# A minibinder for an Actinomycetes lectin

The target was a lectin, or carbohydrate-binding protein, from Actinomycetes, and the sequence used may represent a single domain of it. The site was a surface of short strands and loops that mixed glycine, alanine and proline with polar and charged side chains.

Target sequence: ATGQISGLGGKCVDVAAGGTANGTAVQLYDCNGTAAQQWSVGGDGTIRALGKCLDVASGGTANGTQVQLWDCNGSAAQQWATPAARDIVNPQADKCLDVTGGSAVNGARLQIWTCTGAANQKWTVTR

The starting binder, 63 residues long: DDADDRIVSFELIERFARYREAKTGGLMTKAEFRRFLRRYFGLDVSDDELDALYRRYRERFGQ

This is the structural model for those sequences.
Amino acid sequence: ATGQISGLGGKCVDVAAGGTANGTAVQLYDCNGTAAQQWSVGGDGTIRALGKCLDVASGGTANGTQVQLWDCNGSAAQQWATPAARDIVNPQADKCLDVTGGSAVNGARLQIWTCTGAANQKWTVTR
Amino acid sequence: DDADDRIVSFELIERFARYREAKTGGLMTKAEFRRFLRRYFGLDVSDDELDALYRRYRERFGQ
């Protein structure tokens, strides 16, 4: 099933400009019902949109590592746990999907960051 | 075809455990494994279920 992932400020996880190139930025943006905001949380640990996967850039594990859209390749950079606590966690890094800067502005990039429990790391996954 | 449940697949448990062990350098204890299941899967398992899952985990990673 496919649906939006909403978070800080009631905004959505969004593939910038609906782009499909590897490395396309994933950002917070006003929920708009477009394909760029339709995510499938797979039983295989992936989170997919536009035929590609939510991906930690270069398989990095440091705080601040950017999150992007990338061809699904089975790597640890594309594995996400979605526990009941509304975190979205990359187990390799043991870090949470995080809105950079903690502010709900359109275009705020998503990154991985030490899990804090703060609102900028809390997500509602539909479907 | 509707909203996903958090269905626990042992394959996914193994995959996530492997990633954590690469970082920590060692096998989880049973107590750590229980916390791991809660942290990544939101699962509060019975003692019997924990024993079964932990035994399978140890077989794949320990010996």

All structures and changes in binding described here were predicted by computation, and none was measured. Each step applied one or two substitutions to the binder, always beginning from the best design so far.

## The contacts around target Asp94

Step 1 was p.Lys23Arg + p.Phe61Ile. Binder Lys23, on helix 1, only grazed target Gln92 and Ala93, while Phe61, on helix 3, had no consistent contact. The variant was expected to be a much stronger binder, and both substitutions were carried forward. Arg23 hydrogen-bonded to the backbone of target Pro91 and Gln92 and lay against Asp94, whereas Ile61 stayed out of the interface. Arginine's broad guanidinium group suits neighbouring backbone carbonyls, which offered a plausible reason, although neither substitution was tested alone.

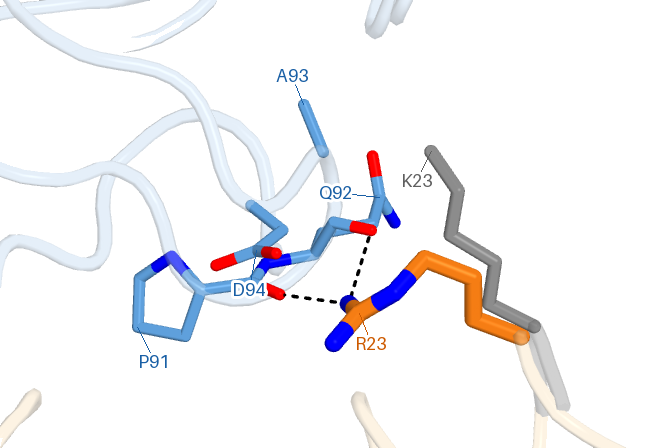
The p.Lys23Arg substitution, with the old side chain in gray, the new one in orange, and target Pro91, Gln92, Ala93 and Asp94 in blue. Throughout, dashed lines are the polar contacts of just the one model drawn; some don't hold up in repeat predictions, and the text doesn't count them.

Step 2, p.Arg39Tyr, replaced a helix 2 arginine that formed a salt bridge with target Asp94. A weaker binder was predicted, so Arg39 stayed. The tyrosine made only glancing contact with target Pro83, Val89, Asp94 and Cys115, which probably could not make up for the lost charge pairing.

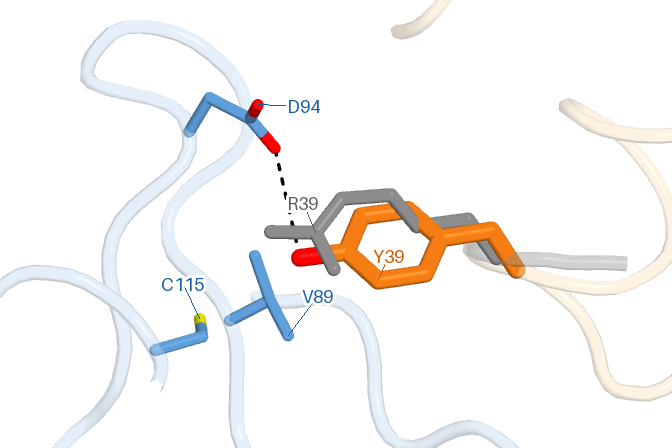
The p.Arg39Tyr substitution beside target Val89, Asp94 and Cys115.

Step 3 was p.Tyr40Val. Binder Tyr40, also on helix 2, rested against target Ala81, Val89 and Pro91 and hydrogen-bonded to Asp94. The variant was expected to bind much more weakly and was dropped. It could not be placed reliably on the target, so its contacts were unknown. Valine presumably lacked both the reach to cover the nonpolar patch and a hydroxyl to offer the aspartate.

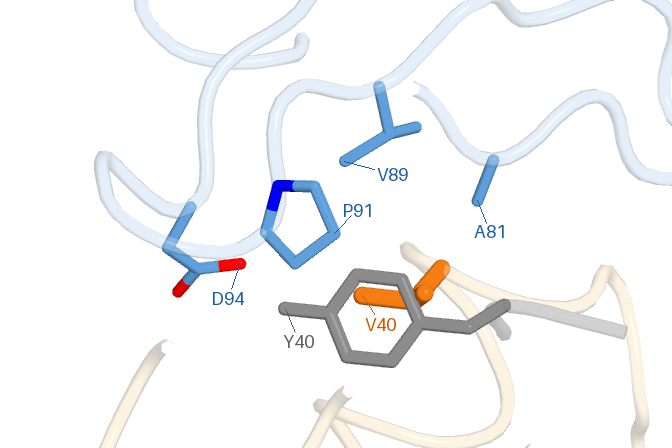
The p.Tyr40Val substitution with target Ala81, Val89, Pro91 and Asp94.

In step 4, p.Arg39Val changed the salt-bridge partner of target Asp94 again. Predicted binding fell sharply, and the arginine was retained. Val39 merely brushed target Pro83. Like tyrosine, valine carried no charge, and it also reached less of the surface, which may explain the larger loss.

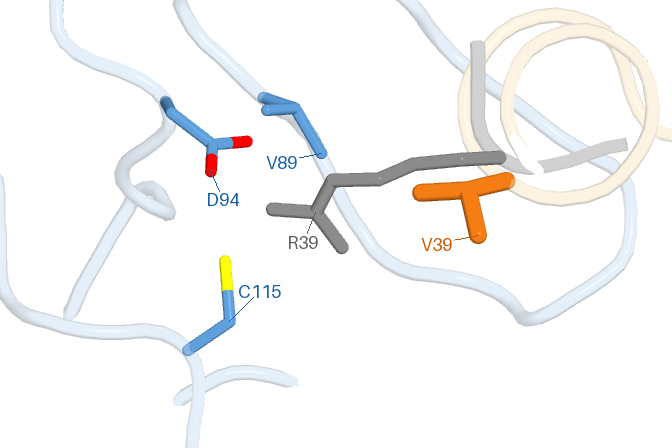
The p.Arg39Val substitution near target Val89, Asp94 and Cys115.

## Helix 1 and its surroundings

Step 5, p.Tyr19Ile, altered a helix 1 residue that lay against target Ala76, Gln79, Pro91 and Gln92. This variant was expected to be a stronger binder and became the best design so far. Ile19 met the same target residues, while binder Arg15 lost its hydrogen bond to target Gln79. A compact aliphatic side chain may have fitted this spot more comfortably, but the contacts alone did not explain the gain.

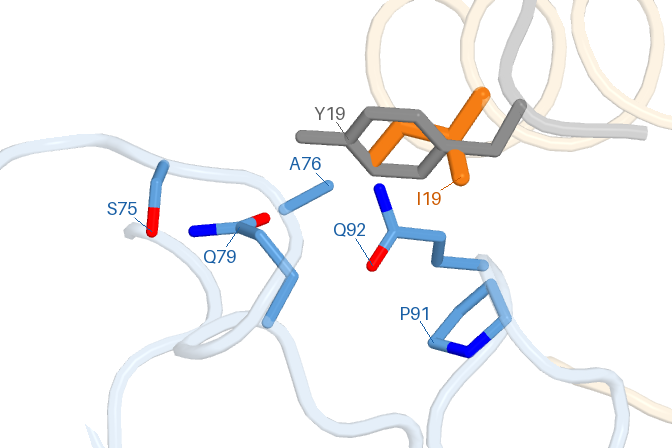
The p.Tyr19Ile substitution among target Ser75, Ala76, Gln79, Pro91 and Gln92.

Step 6 was p.Leu12Asn, at a helix 1 position in light contact with target Gly43, Asp44, Gly45 and Gln79. The prediction was for a much weaker binder, and Leu12 was kept. Asn12 did form a hydrogen bond to the backbone of target Gly43, and binder Arg15 settled against target Asp44. A polar amide must give up water to make such a bond, so the exchange may have been worth less than leucine's nonpolar cover. Asparagine is also less favorable in a helix.

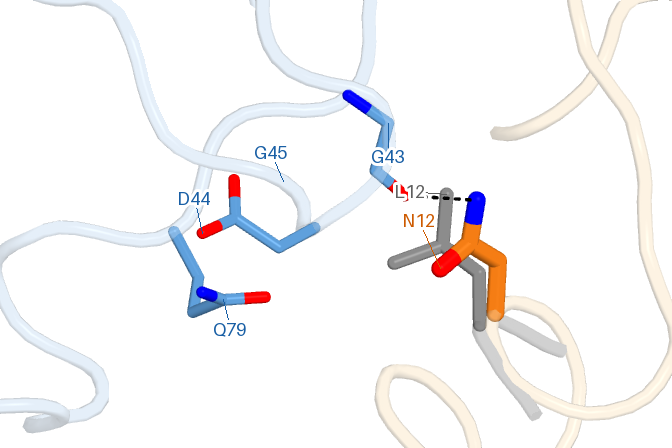
The p.Leu12Asn substitution next to target Gly43, Asp44, Gly45 and Gln79.

Step 7 combined p.Leu12Arg + p.Gly42Trp. Binder Leu12 skimmed target Gly43 to Gly45 and Gln79, and binder Gly42, in a loop, just reached target Pro83 and Ala84. The pair was expected to weaken binding greatly and was not adopted. No dependable bound arrangement emerged. Either a charge at position 12 or a bulky ring in place of a flexible glycine could have been responsible.

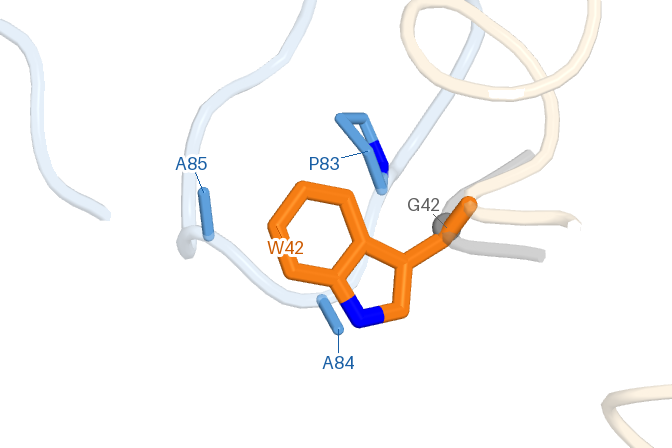
The binder's p.Gly42Trp substitution beside target Pro83, Ala84 and Ala85.

Step 8 was p.Arg23Trp + p.Arg39Asn. Binder Arg23 hydrogen-bonded to the backbone of target Pro91 and Gln92 and leaned on Asp94, with which binder Arg39 formed its salt bridge. Modelled binding was far weaker, so both arginines remained. The variant's position on the target was uncertain. Removing both positive charges from around the aspartate was a likely cause, though the share of each could not be separated.

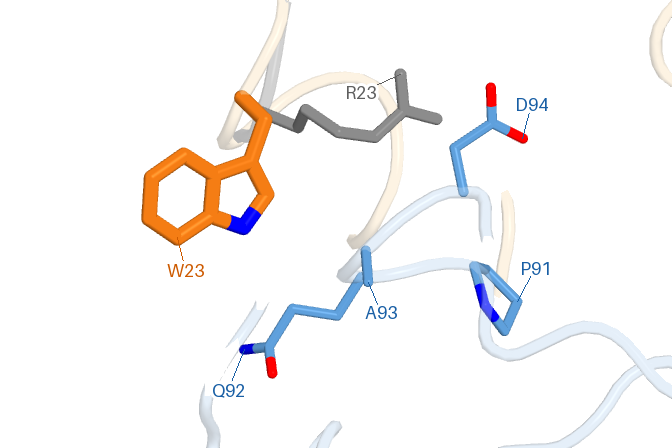
The p.Arg23Trp substitution, with the variant overlaid on the earlier design's pose, near target Pro91, Gln92, Ala93 and Asp94.

Step 9, p.Val8Ala, shortened a binder loop residue that had no lasting contact with the target. Expected binding was essentially unchanged, and Val8 stayed. Alanine made no regular contact either, suggesting that this side chain contributed little to the interface.

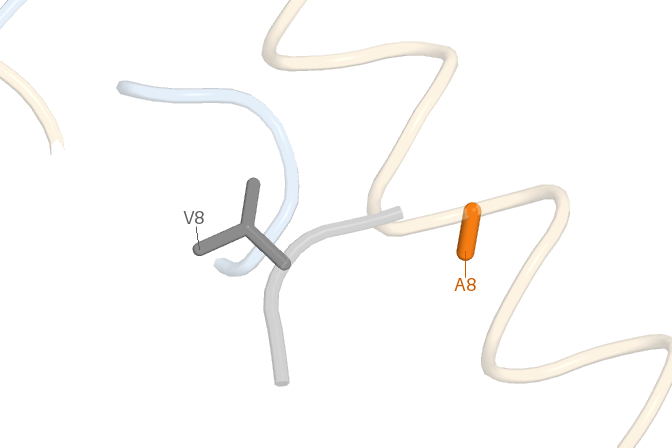
The p.Val8Ala substitution, with the old binder overlaid on the new pose and no target residue close enough to draw.

Step 10 paired p.Leu12Arg + p.Tyr40Glu. Binder Leu12 lightly touched target Gly43 to Gly45 and Gln79, while binder Tyr40 covered target Ala81, Val89 and Pro91 and hydrogen-bonded to Asp94. The result was expected to be a much weaker binder and was set aside. The complex could not be modelled with confidence. Glutamate would have put a negative charge by a nonpolar patch and an aspartate, but Arg12 may also have contributed.

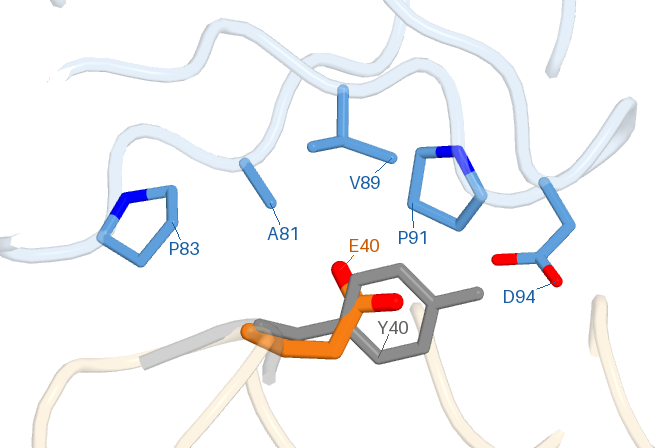
The p.Tyr40Glu substitution, with the variant overlaid on the earlier design's pose, near target Ala81, Pro83, Val89, Pro91 and Asp94.

Step 11 was p.Glu14Met, at a helix 1 position without steady contact with the target. A stronger binder was predicted, and the substitution was carried forward. Met14 did not engage the target either, so direct contacts gave no explanation. An indirect effect on the helix, or the removal of a negative charge from a binder approaching aspartates, was possible.

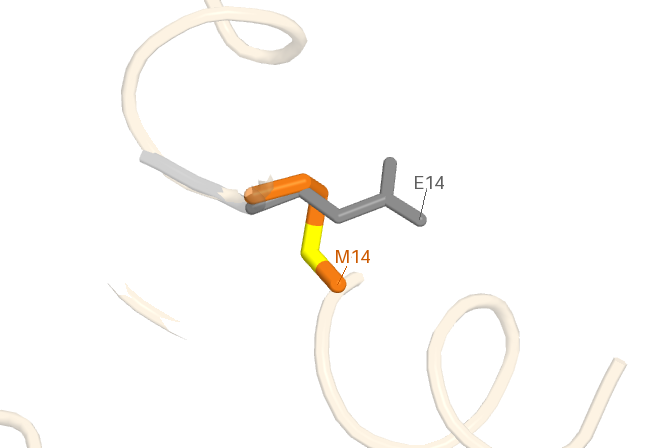
The p.Glu14Met substitution, with no target residue near enough to be shown.

## The N-terminal loop and the central patch

Step 12 was p.Asp4Ala + p.Phe16Tyr. Binder Asp4, in the N-terminal loop, had no regular partner, whereas Phe16, on helix 1, sat against target Gly45, Gln79, Trp80, Ala81 and Pro91. This variant was expected to bind far more weakly and was discarded. Ala4 stayed clear of the target. Tyr16 hydrogen-bonded to the backbone of target Trp80 but no longer lay closely against that residue or Gly45, and binder Asp5 lost its packing with target Arg127. Accommodating the hydroxyl may have shifted the ring, although its effect was not isolated.

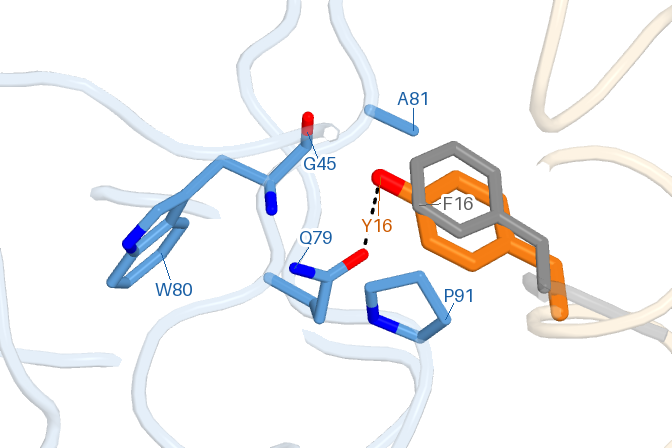
The p.Phe16Tyr substitution among target Gly45, Gln79, Trp80, Ala81 and Pro91.

Step 13 brought together p.Arg6Glu + p.Leu12Phe. By this stage, binder Arg6 lay along target Val41 and Gly45 and hydrogen-bonded to the backbone of target Gly42, Thr46 and Trp80, while binder Leu12 rested on target Asp44. Predicted binding dropped steeply, and neither substitution was kept. Glu6 had no stable contact, and Phe12 lay on target Gly45. Binder Phe16 lost its packing with that glycine, as did binder Asp5 with target Arg127. Glutamate's side chain cannot donate hydrogen bonds to backbone carbonyls, so the loop may have come loose, but the new ring could also have disturbed Phe16.

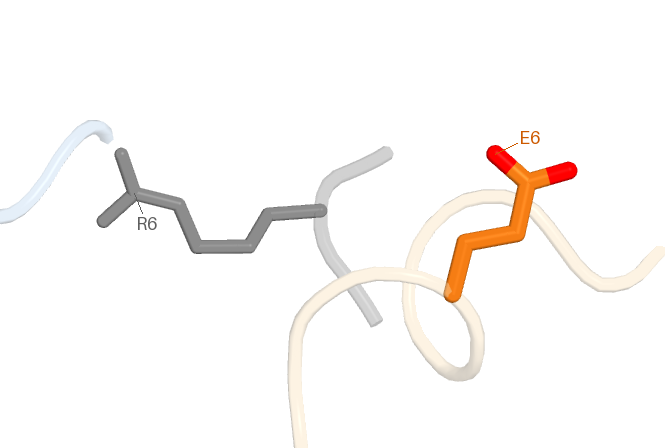
The p.Arg6Glu substitution, with the old binder overlaid on the new pose and no target residue within drawing range.

Step 14, p.Asp2Gln, changed a residue near the binder's N terminus that made no consistent contact. The variant was expected to bind about as well as the best design so far, which remained in place. Gln2 also found no partner, so this particular charge seemed to matter little.

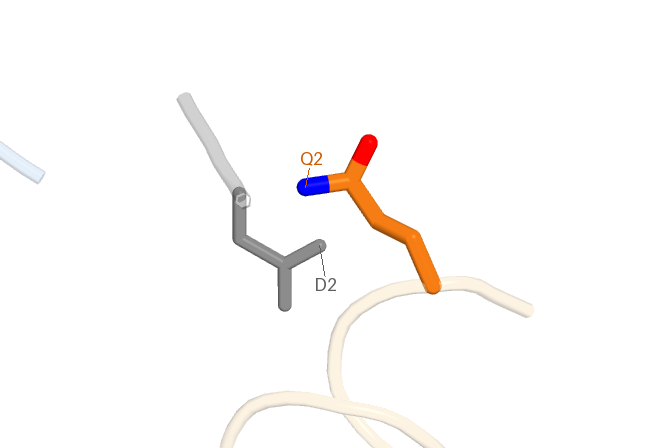
The p.Asp2Gln substitution, with the old binder overlaid on the new pose and no target residue close enough to appear.

Step 15 applied p.Tyr40Val to the updated binder, in which Tyr40 still covered target Ala81, Val89 and Pro91 and hydrogen-bonded to Asp94. Once again a much weaker binder was expected, and the tyrosine stayed. As in step 3, no trustworthy placement was found. The substitutions adopted since then had apparently not eased the dependence on this residue.

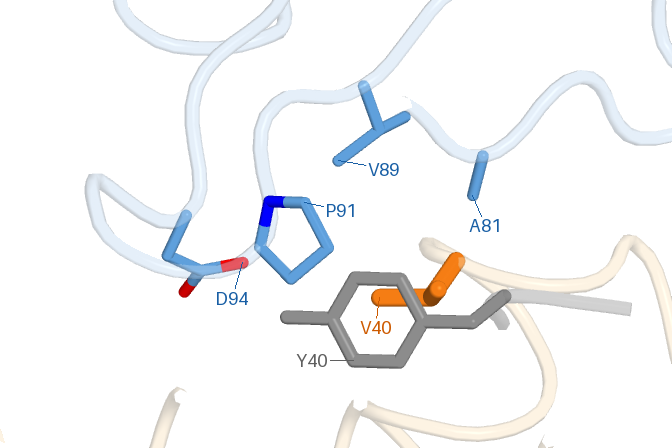
The p.Tyr40Val substitution facing target Ala81, Val89, Pro91 and Asp94.

Step 16 was p.Leu12Lys, replacing the leucine that rested on target Asp44. The variant was expected to be a weaker binder and was not retained. Lys12 only skimmed target Gly42, Gly43 and Gly45, and binder Phe16 lost its close contact with target Gly45. No salt bridge to Asp44 appeared, suggesting that fit mattered more here than complementary charge.

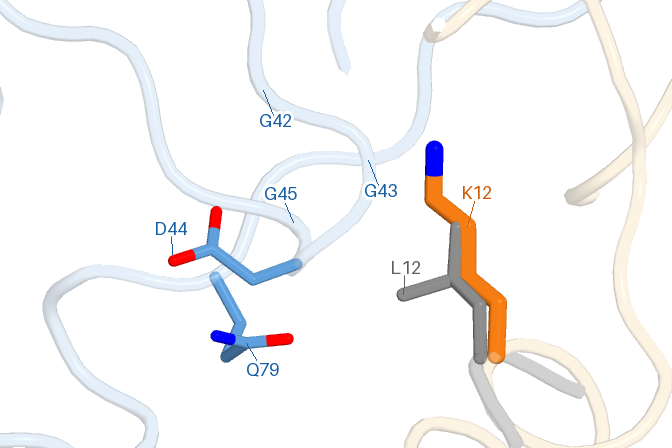
The p.Leu12Lys substitution beside target Gly42, Gly43, Asp44, Gly45 and Gln79.

Step 17 combined p.Ala3Asp + p.Phe16Ile. Binder Ala3 had no persistent contact, and Phe16 spanned target Gly45, Gln79, Trp80, Ala81 and Pro91. Computed binding was weaker, so the best design so far stood. Asp3 found no partner, and Ile16 stayed against only target Gln79 and Pro91. The smaller side chain probably covered too little of the patch, though the added negative charge could not be ruled out.

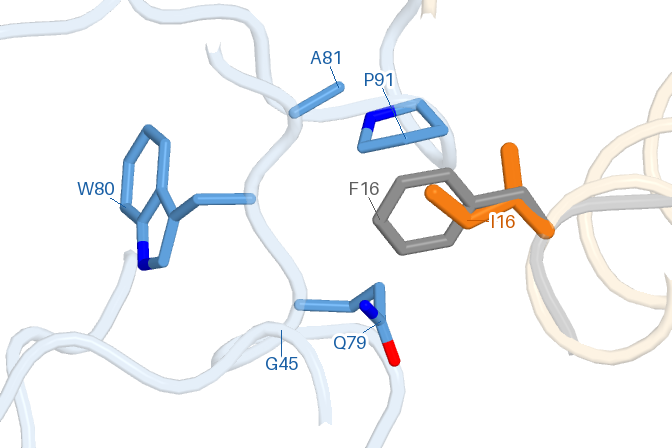
The p.Phe16Ile substitution with target Gly45, Gln79, Trp80, Ala81 and Pro91.

Step 18 was p.Asp5Tyr + p.Tyr40Arg. Binder Asp5 lay against target Arg127 in a salt bridge, and binder Tyr40 engaged target Ala81, Val89, Pro91 and Asp94. A far weaker binder was predicted, and both substitutions were dropped. How the variant would sit was unresolved. Tyrosine could not have kept the salt bridge, and arginine probably suited the nonpolar patch poorly, but either change might have dominated.

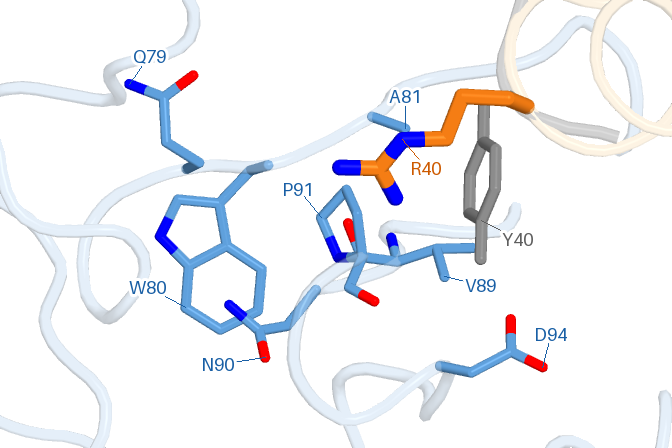
The p.Tyr40Arg substitution, with the variant overlaid on the earlier design's pose, near target residues including Ala81, Val89, Pro91 and Asp94.

Step 19 was p.Arg6Glu + p.Ile19Tyr. Binder Arg6 touched target Val41 and Gly45 and bonded to the backbone of Gly42, Thr46 and Trp80, while binder Ile19 met target Ala76, Gln79, Pro91 and Gln92. The variant was expected to be a much weaker binder and was rejected. Tyr19 kept the same partners and binder Arg15 regained its hydrogen bond to target Gln79, but Glu6 disengaged. Binder Asp5 and Phe16 lost their packing with target Arg127 and Gly45, respectively, and binder Arg39 lost a hydrogen bond to the backbone of target Asp94. The resemblance to step 13 pointed to Glu6, although step 5 had also favored isoleucine over tyrosine.

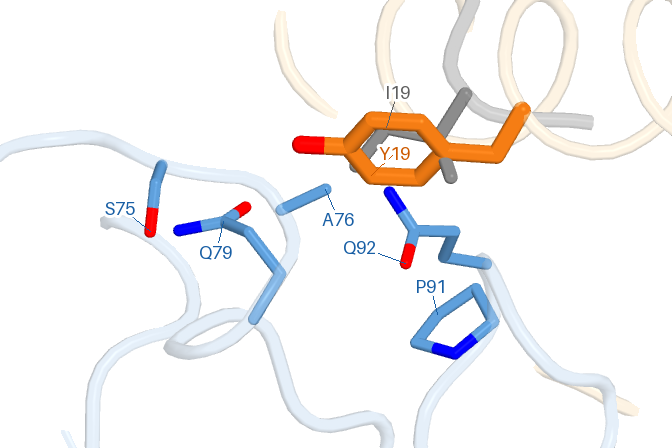
The p.Ile19Tyr substitution among target Ser75, Ala76, Gln79, Pro91 and Gln92.

## The whole interface

The best design overall came from step 11 and carried p.Glu14Met + p.Tyr19Ile + p.Lys23Arg + p.Phe61Ile. It was expected to be a much stronger binder than the starting design, and its interface was predicted with confidence.

Final sequence: DDADDRIVSFELIMRFARIREARTGGLMTKAEFRRFLRRYFGLDVSDDELDALYRRYRERIGQ

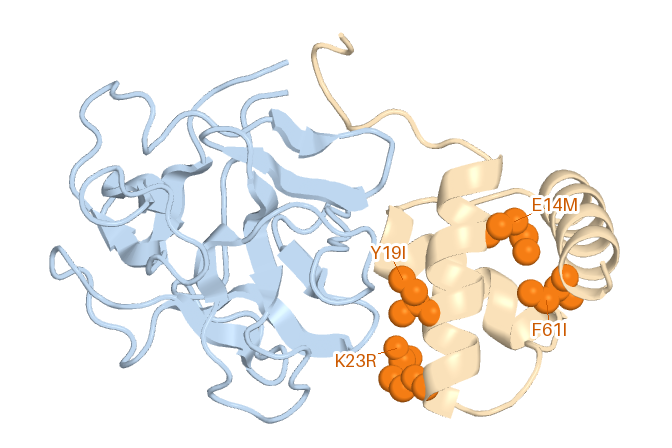
The final complex, with the target in pale blue, the binder in pale orange and the side chains that differ from the start as orange spheres.

The predictions favored a nonpolar center around target Pro91, covered by binder Phe16, Ile19 and Tyr40. Position 16 did best with a plain aromatic ring, position 19 with a compact aliphatic side chain, and position 40 with a ring whose hydroxyl could reach target Asp94. Binder Arg23 and Arg39 flanked that aspartate, supplying backbone hydrogen bonds and a salt bridge. Elsewhere, binder Arg6 and Arg15 bonded to the target backbone, binder Asp5 paired with target Arg127, and leucine was preferred at binder position 12, against target Asp44. Binder Met14 was favored without an evident contact, while Ile61 was never assessed alone.

The predictions argued against shrinking Tyr40, removing the charge of Arg39, or making position 12 polar or charged. With less certainty, because the evidence came from paired substitutions, they also disfavored a charge at position 40, an acid at position 6, and replacement of Phe16. New hydrogen bonds at binder positions 12 and 16 both appeared in variants expected to bind much more weakly, so the models favored preserving nonpolar fit there over adding a polar contact.